User: An exposed phenylalanine lies among the strands of this site on a bacterial DUF3024 domain-containing protein. How does my nanobody meet it?

The target: MPAEIAPMTDTERWVVRQAVNERYGREVEIQDVETEIRLHIDDRELTLCPGFYWTDERGCHFVLSKTGDTRYRCMFFWRIRDRFATGREEYDDIGDCVTTLLKMQADEEARRLTGEDASGNA

The starting nanobody: QVKLQESGGGLVQPGESLTLSCAVSVRIDDILRLGWYRQAPGKQREMVASIVNFGVKLYLDSVKGRFTVSRDNTKNTVKLQMNSLKPEDTAIYYCNAEDKYGGRTYQYWGQGTQVTVSS

Folding the sequences together gives this model.
């Protein structure tokens, strides 16, 4: 593994766990993962970054990646063609990252329930 | 129906390597999760390595750094590179695909391939 990107810390894990558990009102299993991230648009190779991964009961997948010292990216998706970013490419605070991720997903889920995409969400 | 066929198992010595391959009957870029499970005699089946879409990989802690999962979309295959094999890696290894549509989760399994690590 490249030594440039340190593993997730216990504090980072705690922050993410608190935000996620608060959102769902229960304990959610958050898994440590490896993520392949194109750090720069011109990179020929992807960078292996530590990440947190979890799912919800409606089939949404959430990924939060550490892309550098106090640098984070995140996304959520239901299917290969419906990946969603949060509008900022990178965050310098994991709490801002996870909170924005959860808010953006909740807004998109609400749109899907009212916009006739309920069959693709379960 | 998605069909999965594993290959590459065998008998090896500790410290040696094997590459498992899984041929998938449908385009794998349309499948959200692909991976490998294993089951040793008398034990429950356990996840060894998975690829979730968008470059997310999960590994069983005991194989991290030794095993690498990958996909080849042009050949419609999933591979497991197993390095530094240990006797405790002995098991039947199964290819698995998981897909979600219509609000349901579908699981597909291969027949399994035996990996035996002995001195």
């Amino acid at each position: 593994m490249p030594a440039e990107i340190a593993p997730m810390t216990d504090t980072e894990r705690w922050v993410v766990r608190q935000a996620v558990n608060e959102r769902y009102g229960r304990e959610v299993e958050i898994q440590d993962v490896e993520t392949e991230i194109r750090l720069h648009i011109d990179d020929r190779e992807l960078t292996l970054c530590p990440g947190f991964y979890w799912t919800d009961e409606r089939g949404c997948h959430f990924v939060l990646s550490k892309t550098g010292d106090t640098r984070y990216r995140c996304m959520f998706f239901w299917r290969i063609r419906d990946r969603f970013a949060t509008g900022r490419e990178e965050y310098d605070d994991i709490g801002d990252c996870v909170t924005t991720l959860l808010k953006m997903q909740a807004d998109e889920e609400a749109r899907r329930l009212t916009g006739e995409d309920a069959s693709g969400n379960a | 129906q998605v069909k999965l066929q594993e290959s590459g198992g065998g008998l090896v010595q500790p410290g040696e390597s094997l590459t498992l391959s899984c041929a998938v009957s449908v385009r794998i870029d349309d499948i959200l999760r692909l991976g490998w499970y294993r089951q040793a005699p008398g034990k429950q089946r356990e996840m060894v390595a998975s690829i979730v879409n968008f470059g997310v990989k999960l590994y069983l802690d005991s194989v991290k750094g030794r095993f690498t999962v990958s996909r080849d979309n042009t050949k419609n295959t999933v591979k497991l590179q197993m390095n530094s094999l240990k006797p405790e890696d002995t098991a039947i290894y199964y290819c698995n695909a998981e897909d979600k549509y219509g609000g349901r989760t579908y699981q597909y399994w291969g027949q399994g391939t035996q990996v035996t690590v002995s001195s």

Expert: Mainly through CDR2, which covers that residue, target Phe77, and pairs its backbone with target Glu34 and Glu36. Numbering is sequential along each chain, not by an antibody scheme. Every structure and effect on binding here is computed rather than measured.

User: What happens on changing binder valine 52 to phenylalanine and asparagine 53 to glutamine?

Expert: The pair is predicted to be neutral, so the starting design remains the baseline. Both positions lose target Phe77, while binder Leu32 picks it up and binder Val56 reaches target Thr35, perhaps compensating.

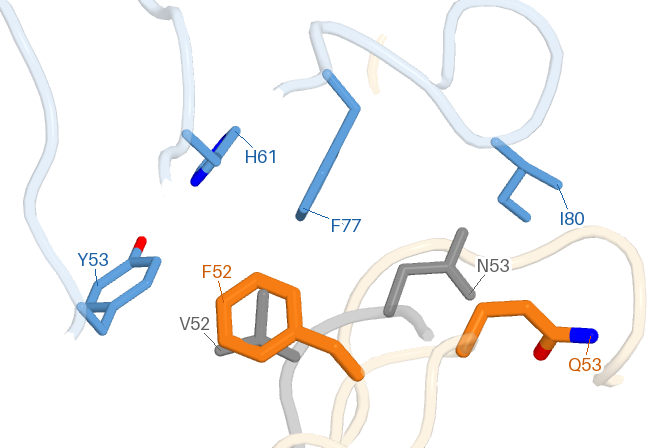
Valine 52 to phenylalanine and asparagine 53 to glutamine, with old side chains gray, new ones orange, and target Tyr53, Phe77 and Ile80 blue. The close-ups each come from a single predicted structure, whose polar contacts are dashed; the description keeps to bonds found in a majority of the models.

User: And valine 52 to serine with leucine 58 to histidine?

Expert: Predicted affinity is far lower. The original side chains lie against target Gln31, Val33, Tyr53 and Phe77, whereas the variant cannot be placed reliably. Polar replacements probably suit this largely hydrophobic surface poorly, though neither can be blamed alone.

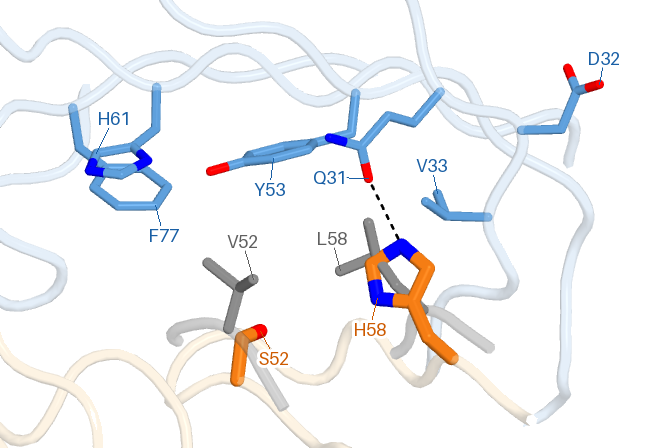
Valine 52 to serine and leucine 58 to histidine, with target Val33, Tyr53 and Phe77.

User: What about asparagine 53 to proline with phenylalanine 54 to leucine?

Expert: This is a much poorer predicted binder. The original pair covers target Met75, Phe77, Ile80 and Arg83, but no dependable arrangement emerges for the variant. Proline may distort the loop, and losing the ring may add to the cost.

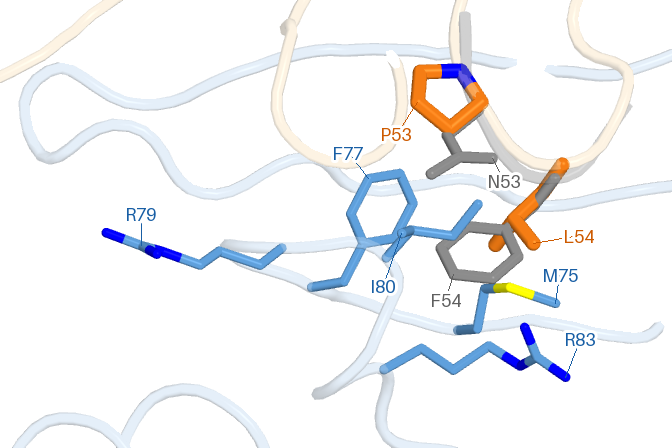
Asparagine 53 to proline and phenylalanine 54 to leucine, with target Met75, Phe77 and Ile80.

User: In CDR3, what does lysine 100 to glutamate do?

Expert: It comes out ahead in the prediction and joins the baseline. Lysine only grazes target Gly59 and Arg79, and glutamate brushes those and His61. A negative charge plausibly sits better near that arginine, although the contacts are faint.

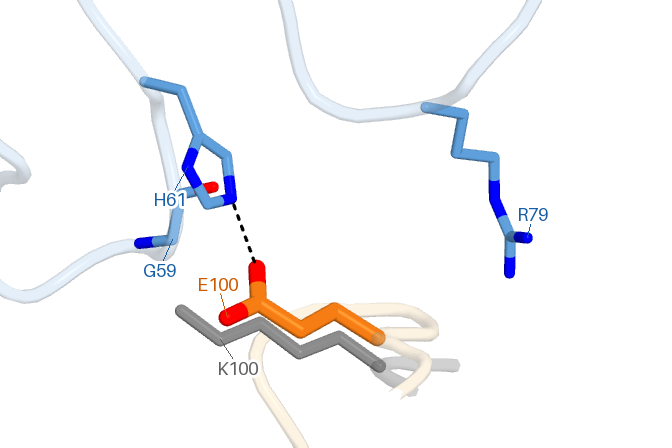
Lysine 100 to glutamate, with target Gly59, His61 and Arg79.

User: How about aspartate 29 to serine with lysine 57 to leucine?

Expert: Together they are predicted to be beneficial, and both carry forward. Position 29, in CDR1, skims target Ile80 either way. Position 57 gives up a salt bridge to target Glu36 and rests against Glu34, keeping its backbone hydrogen bond there. Leucine may suit this strand pairing, but its contribution is not isolated.

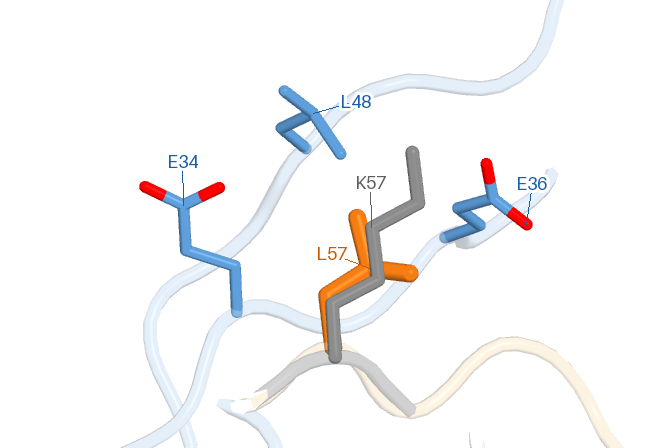
Lysine 57 to leucine, with target Glu34, Glu36 and Leu48.

User: And aspartate 30 to tryptophan with leucine 58 to phenylalanine?

Expert: Predicted affinity is lower, so the baseline stands. Tryptophan trades a salt bridge with target Arg81 for a glancing touch on Ile80. Phenylalanine keeps leucine's partners, but binder Val52 loses target Tyr53. Either loss could matter.

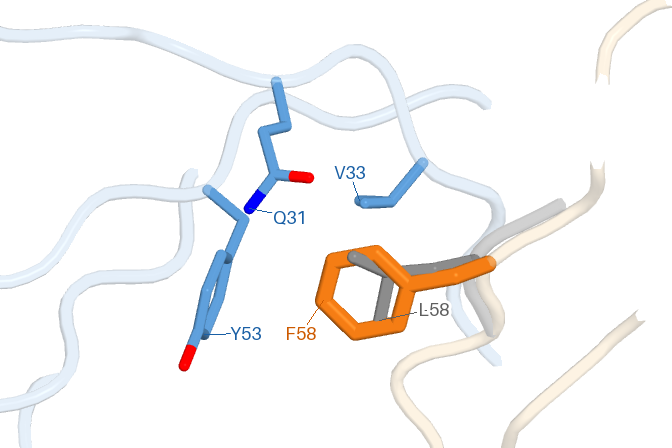
Leucine 58 to phenylalanine, with target Gln31, Val33 and Tyr53.

User: What of arginine 33 to glutamine with phenylalanine 54 to valine?

Expert: The variant comes out level in the prediction and is not kept. Position 33, in CDR1, loses its hydrogen bond to target Tyr53, while valine retains target Phe77 and Arg83 but not Met75 or Ile80. The contacts do not explain why these losses are tolerated.

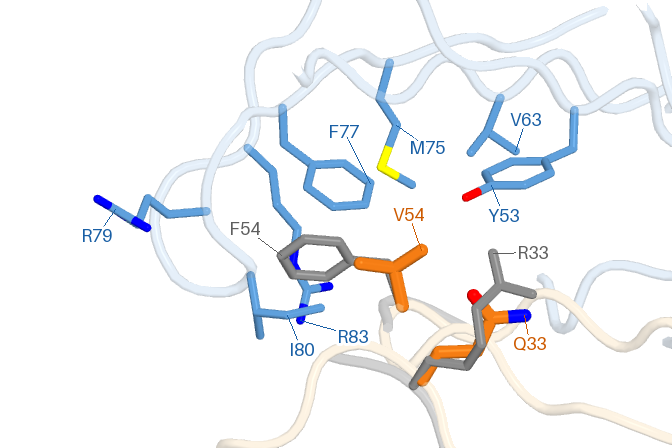
Arginine 33 to glutamine and phenylalanine 54 to valine, with target Tyr53, Phe77 and Arg83.

User: What about asparagine 53 to leucine with phenylalanine 54 to tyrosine?

Expert: This is a better predicted binder and becomes the baseline. Leucine gives up asparagine's hydrogen bond to the target Ile80 backbone but lies against Phe77, Arg79 and Ile80. Tyrosine preserves the ring's contacts and adds hydrogen bonds to the backbone of target Arg79 and Ile80. The pair seems to extend the packing while still satisfying the target's polar backbone.

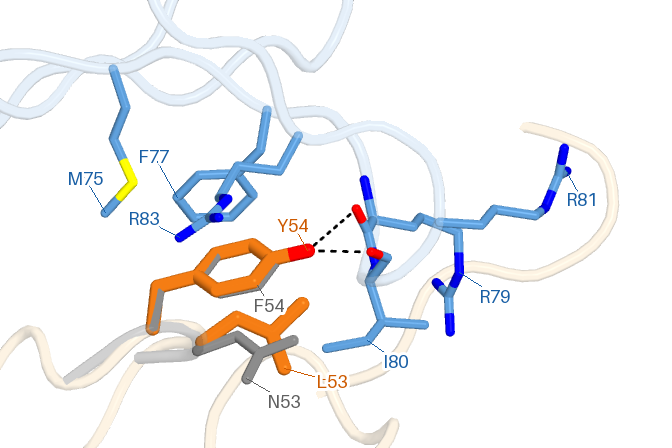
Asparagine 53 to leucine and phenylalanine 54 to tyrosine, with target Phe77, Arg79 and Ile80.

User: And glycine 103 to leucine?

Expert: Predicted affinity is about the same, so glycine stays. This CDR3 position goes from no lasting contact to brushing target Arg58, probably too little to matter, while binder Asp30 slips off target Ile80.

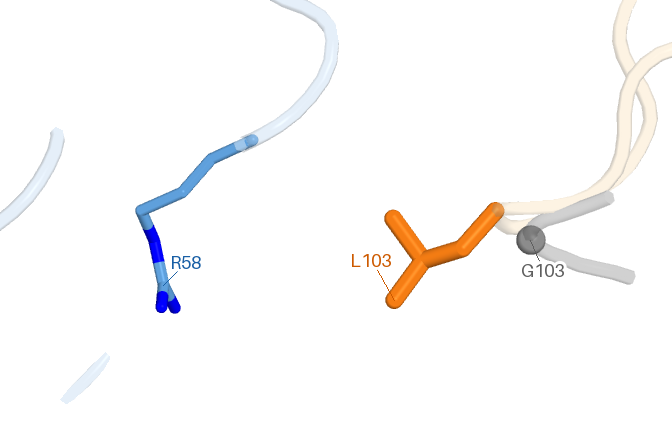
Glycine 103 to leucine, with target Arg58.

User: What does tyrosine 54 to proline do?

Expert: It is predicted to be deleterious. Proline still meets target Met75 and Phe77, but loses Ile80, Arg83 and the hydrogen bonds. Binder Asp30, Leu32 and Leu53 also shed contacts, suggesting that the disturbance spreads.

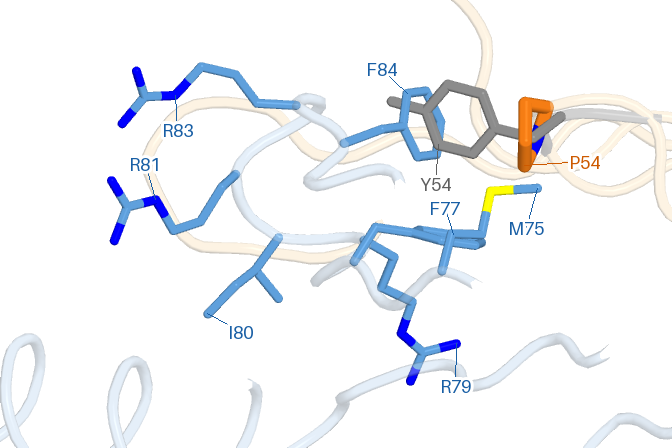
Tyrosine 54 to proline, with target Met75, Phe77, Ile80 and Arg83.

User: How about aspartate 99 to asparagine?

Expert: It is predicted to be neutral and is left out. Neither residue holds a steady contact with the target, which may explain the indifference, although some contacts with target Arg79 and Ile80 lapse elsewhere.

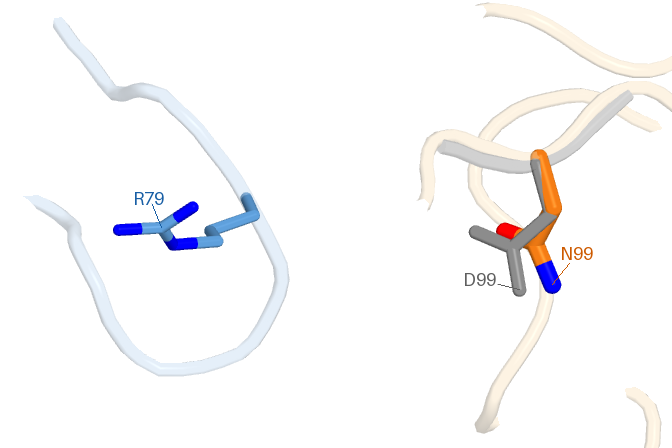
Aspartate 99 to asparagine, with target Arg79.

User: And tyrosine 101 to arginine with glycine 103 to leucine?

Expert: The variant roughly ties with the baseline in the prediction, so neither change is adopted. These CDR3 positions make no persistent target contact before or after, so their chemistry probably has little to act on.

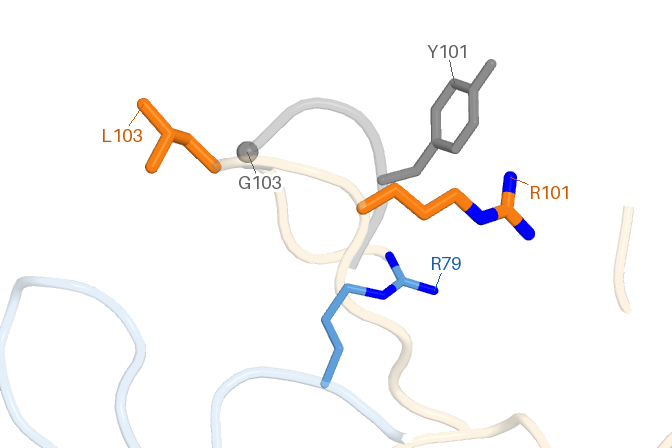
Tyrosine 101 to arginine and glycine 103 to leucine, with target Arg79.

User: What if leucine 53 to valine accompanies glycine 103 to leucine?

Expert: Predicted affinity is essentially unchanged, and the baseline holds. Valine keeps target Phe77 and Ile80 but loses Arg79, while position 103 stays unengaged. A smaller hydrophobic residue appears sufficient at binder position 53.

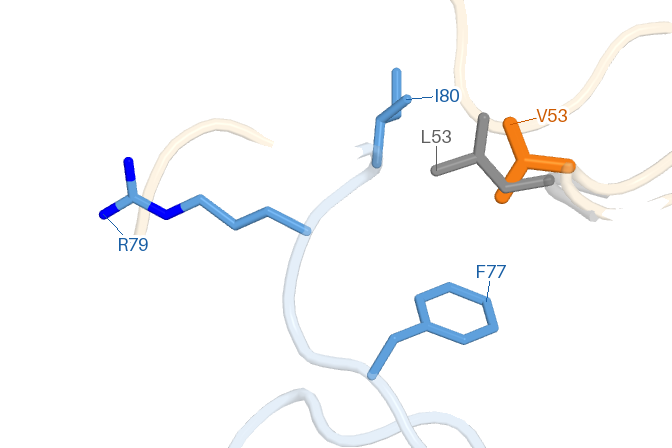
Leucine 53 to valine, with target Phe77, Arg79 and Ile80.

User: What about returning glutamate 100 to lysine?

Expert: The reversal is predicted to be neutral, and glutamate stays. A backbone hydrogen bond to target Arg79 gives way to a light touch on Gly59, while binder Leu58 regains target Tyr53. Glutamate's earlier advantage may therefore depend on the surrounding sequence, since charge alone cannot explain both results.

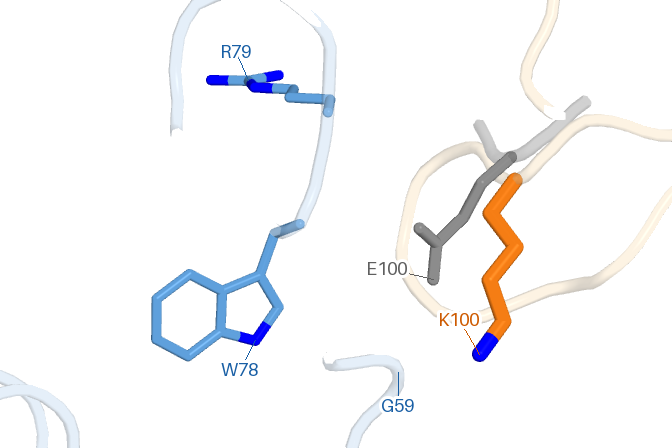
Glutamate 100 to lysine, with target Gly59, Trp78 and Arg79.

User: And leucine 58 to phenylalanine with aspartate 99 to asparagine?

Expert: This variant comes out behind in the prediction. Phenylalanine touches target Gln31 and Tyr53 as well as leucine's partner Val33, but binder Val52 again loses target Tyr53. Position 99 remains unengaged, and its change alone is neutral in the prediction, so the ring is the likely cause, perhaps through crowding.

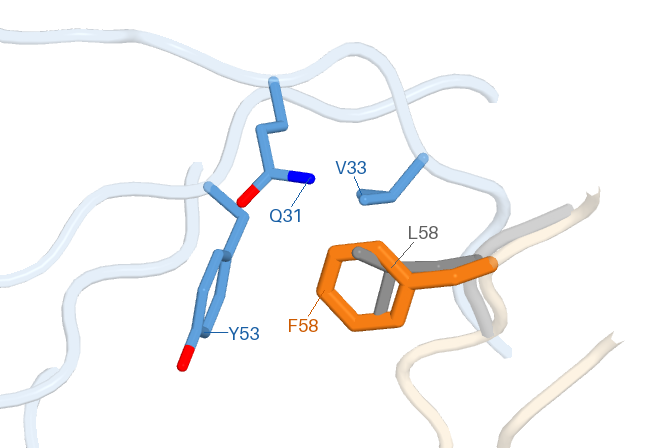
Leucine 58 to phenylalanine, with target Gln31, Val33 and Tyr53.

User: What does valine 56 to glutamate do?

Expert: It is predicted to be strongly deleterious. Valine nestles among target Val33, Tyr53 and Val63, and the variant has no trustworthy placement. Burying a charge in that hydrophobic patch is probably too costly.

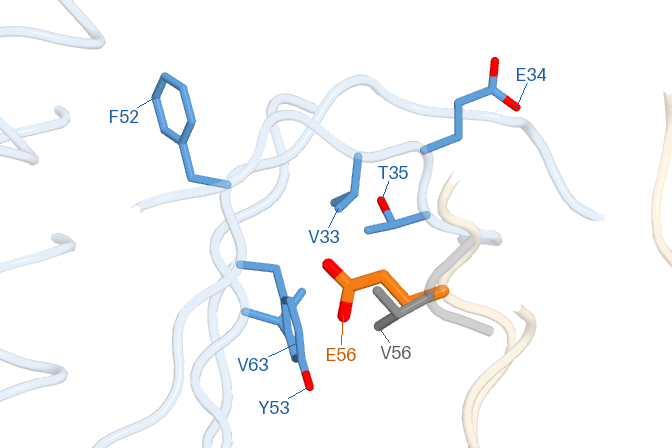
Valine 56 to glutamate, laid onto the baseline's pose, with target Val33, Tyr53 and Val63.

User: Which design is best overall?

Expert: The one combining aspartate 29 to serine, asparagine 53 to leucine, phenylalanine 54 to tyrosine, lysine 57 to leucine and lysine 100 to glutamate. It is a far better predicted binder than the start, with moderate confidence in the modelled interface.

Its sequence: QVKLQESGGGLVQPGESLTLSCAVSVRISDILRLGWYRQAPGKQREMVASIVLYGVLLYLDSVKGRFTVSRDNTKNTVKLQMNSLKPEDTAIYYCNAEDEYGGRTYQYWGQGTQVTVSS

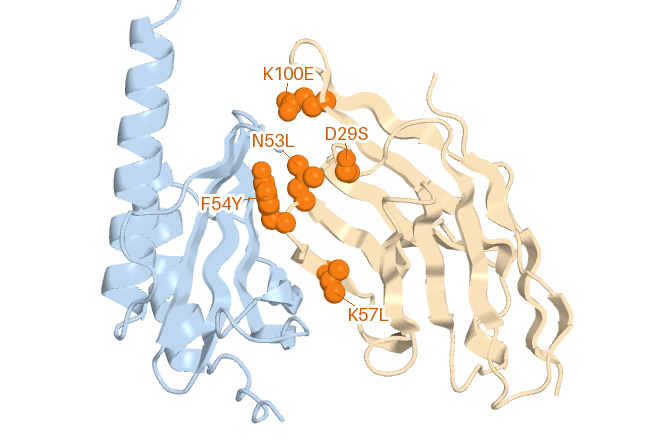
The whole final complex, with the target pale blue, the binder pale orange and side chains that differ from the start as orange spheres.

User: What does this target want from a binder?

Expert: The predictions favor a largely hydrophobic CDR2 whose Gly55 and Leu57 pair backbones with target Glu36 and Glu34. Around target Phe77 and Ile80, they favor leucine or valine at binder position 53 alongside Tyr54, which both packs and hydrogen bonds. Against target Val33, Tyr53 and Val63, they favor binder Val56 and Leu58, with a nonpolar residue at 52. Binder Glu100 helps in only one of its two settings, and the other CDR3 changes make little difference.

They disfavor glutamate at binder position 56, proline at 54 and probably phenylalanine at 58. Serine at 52 with histidine at 58, and proline at 53 with leucine at 54, are pairs to avoid.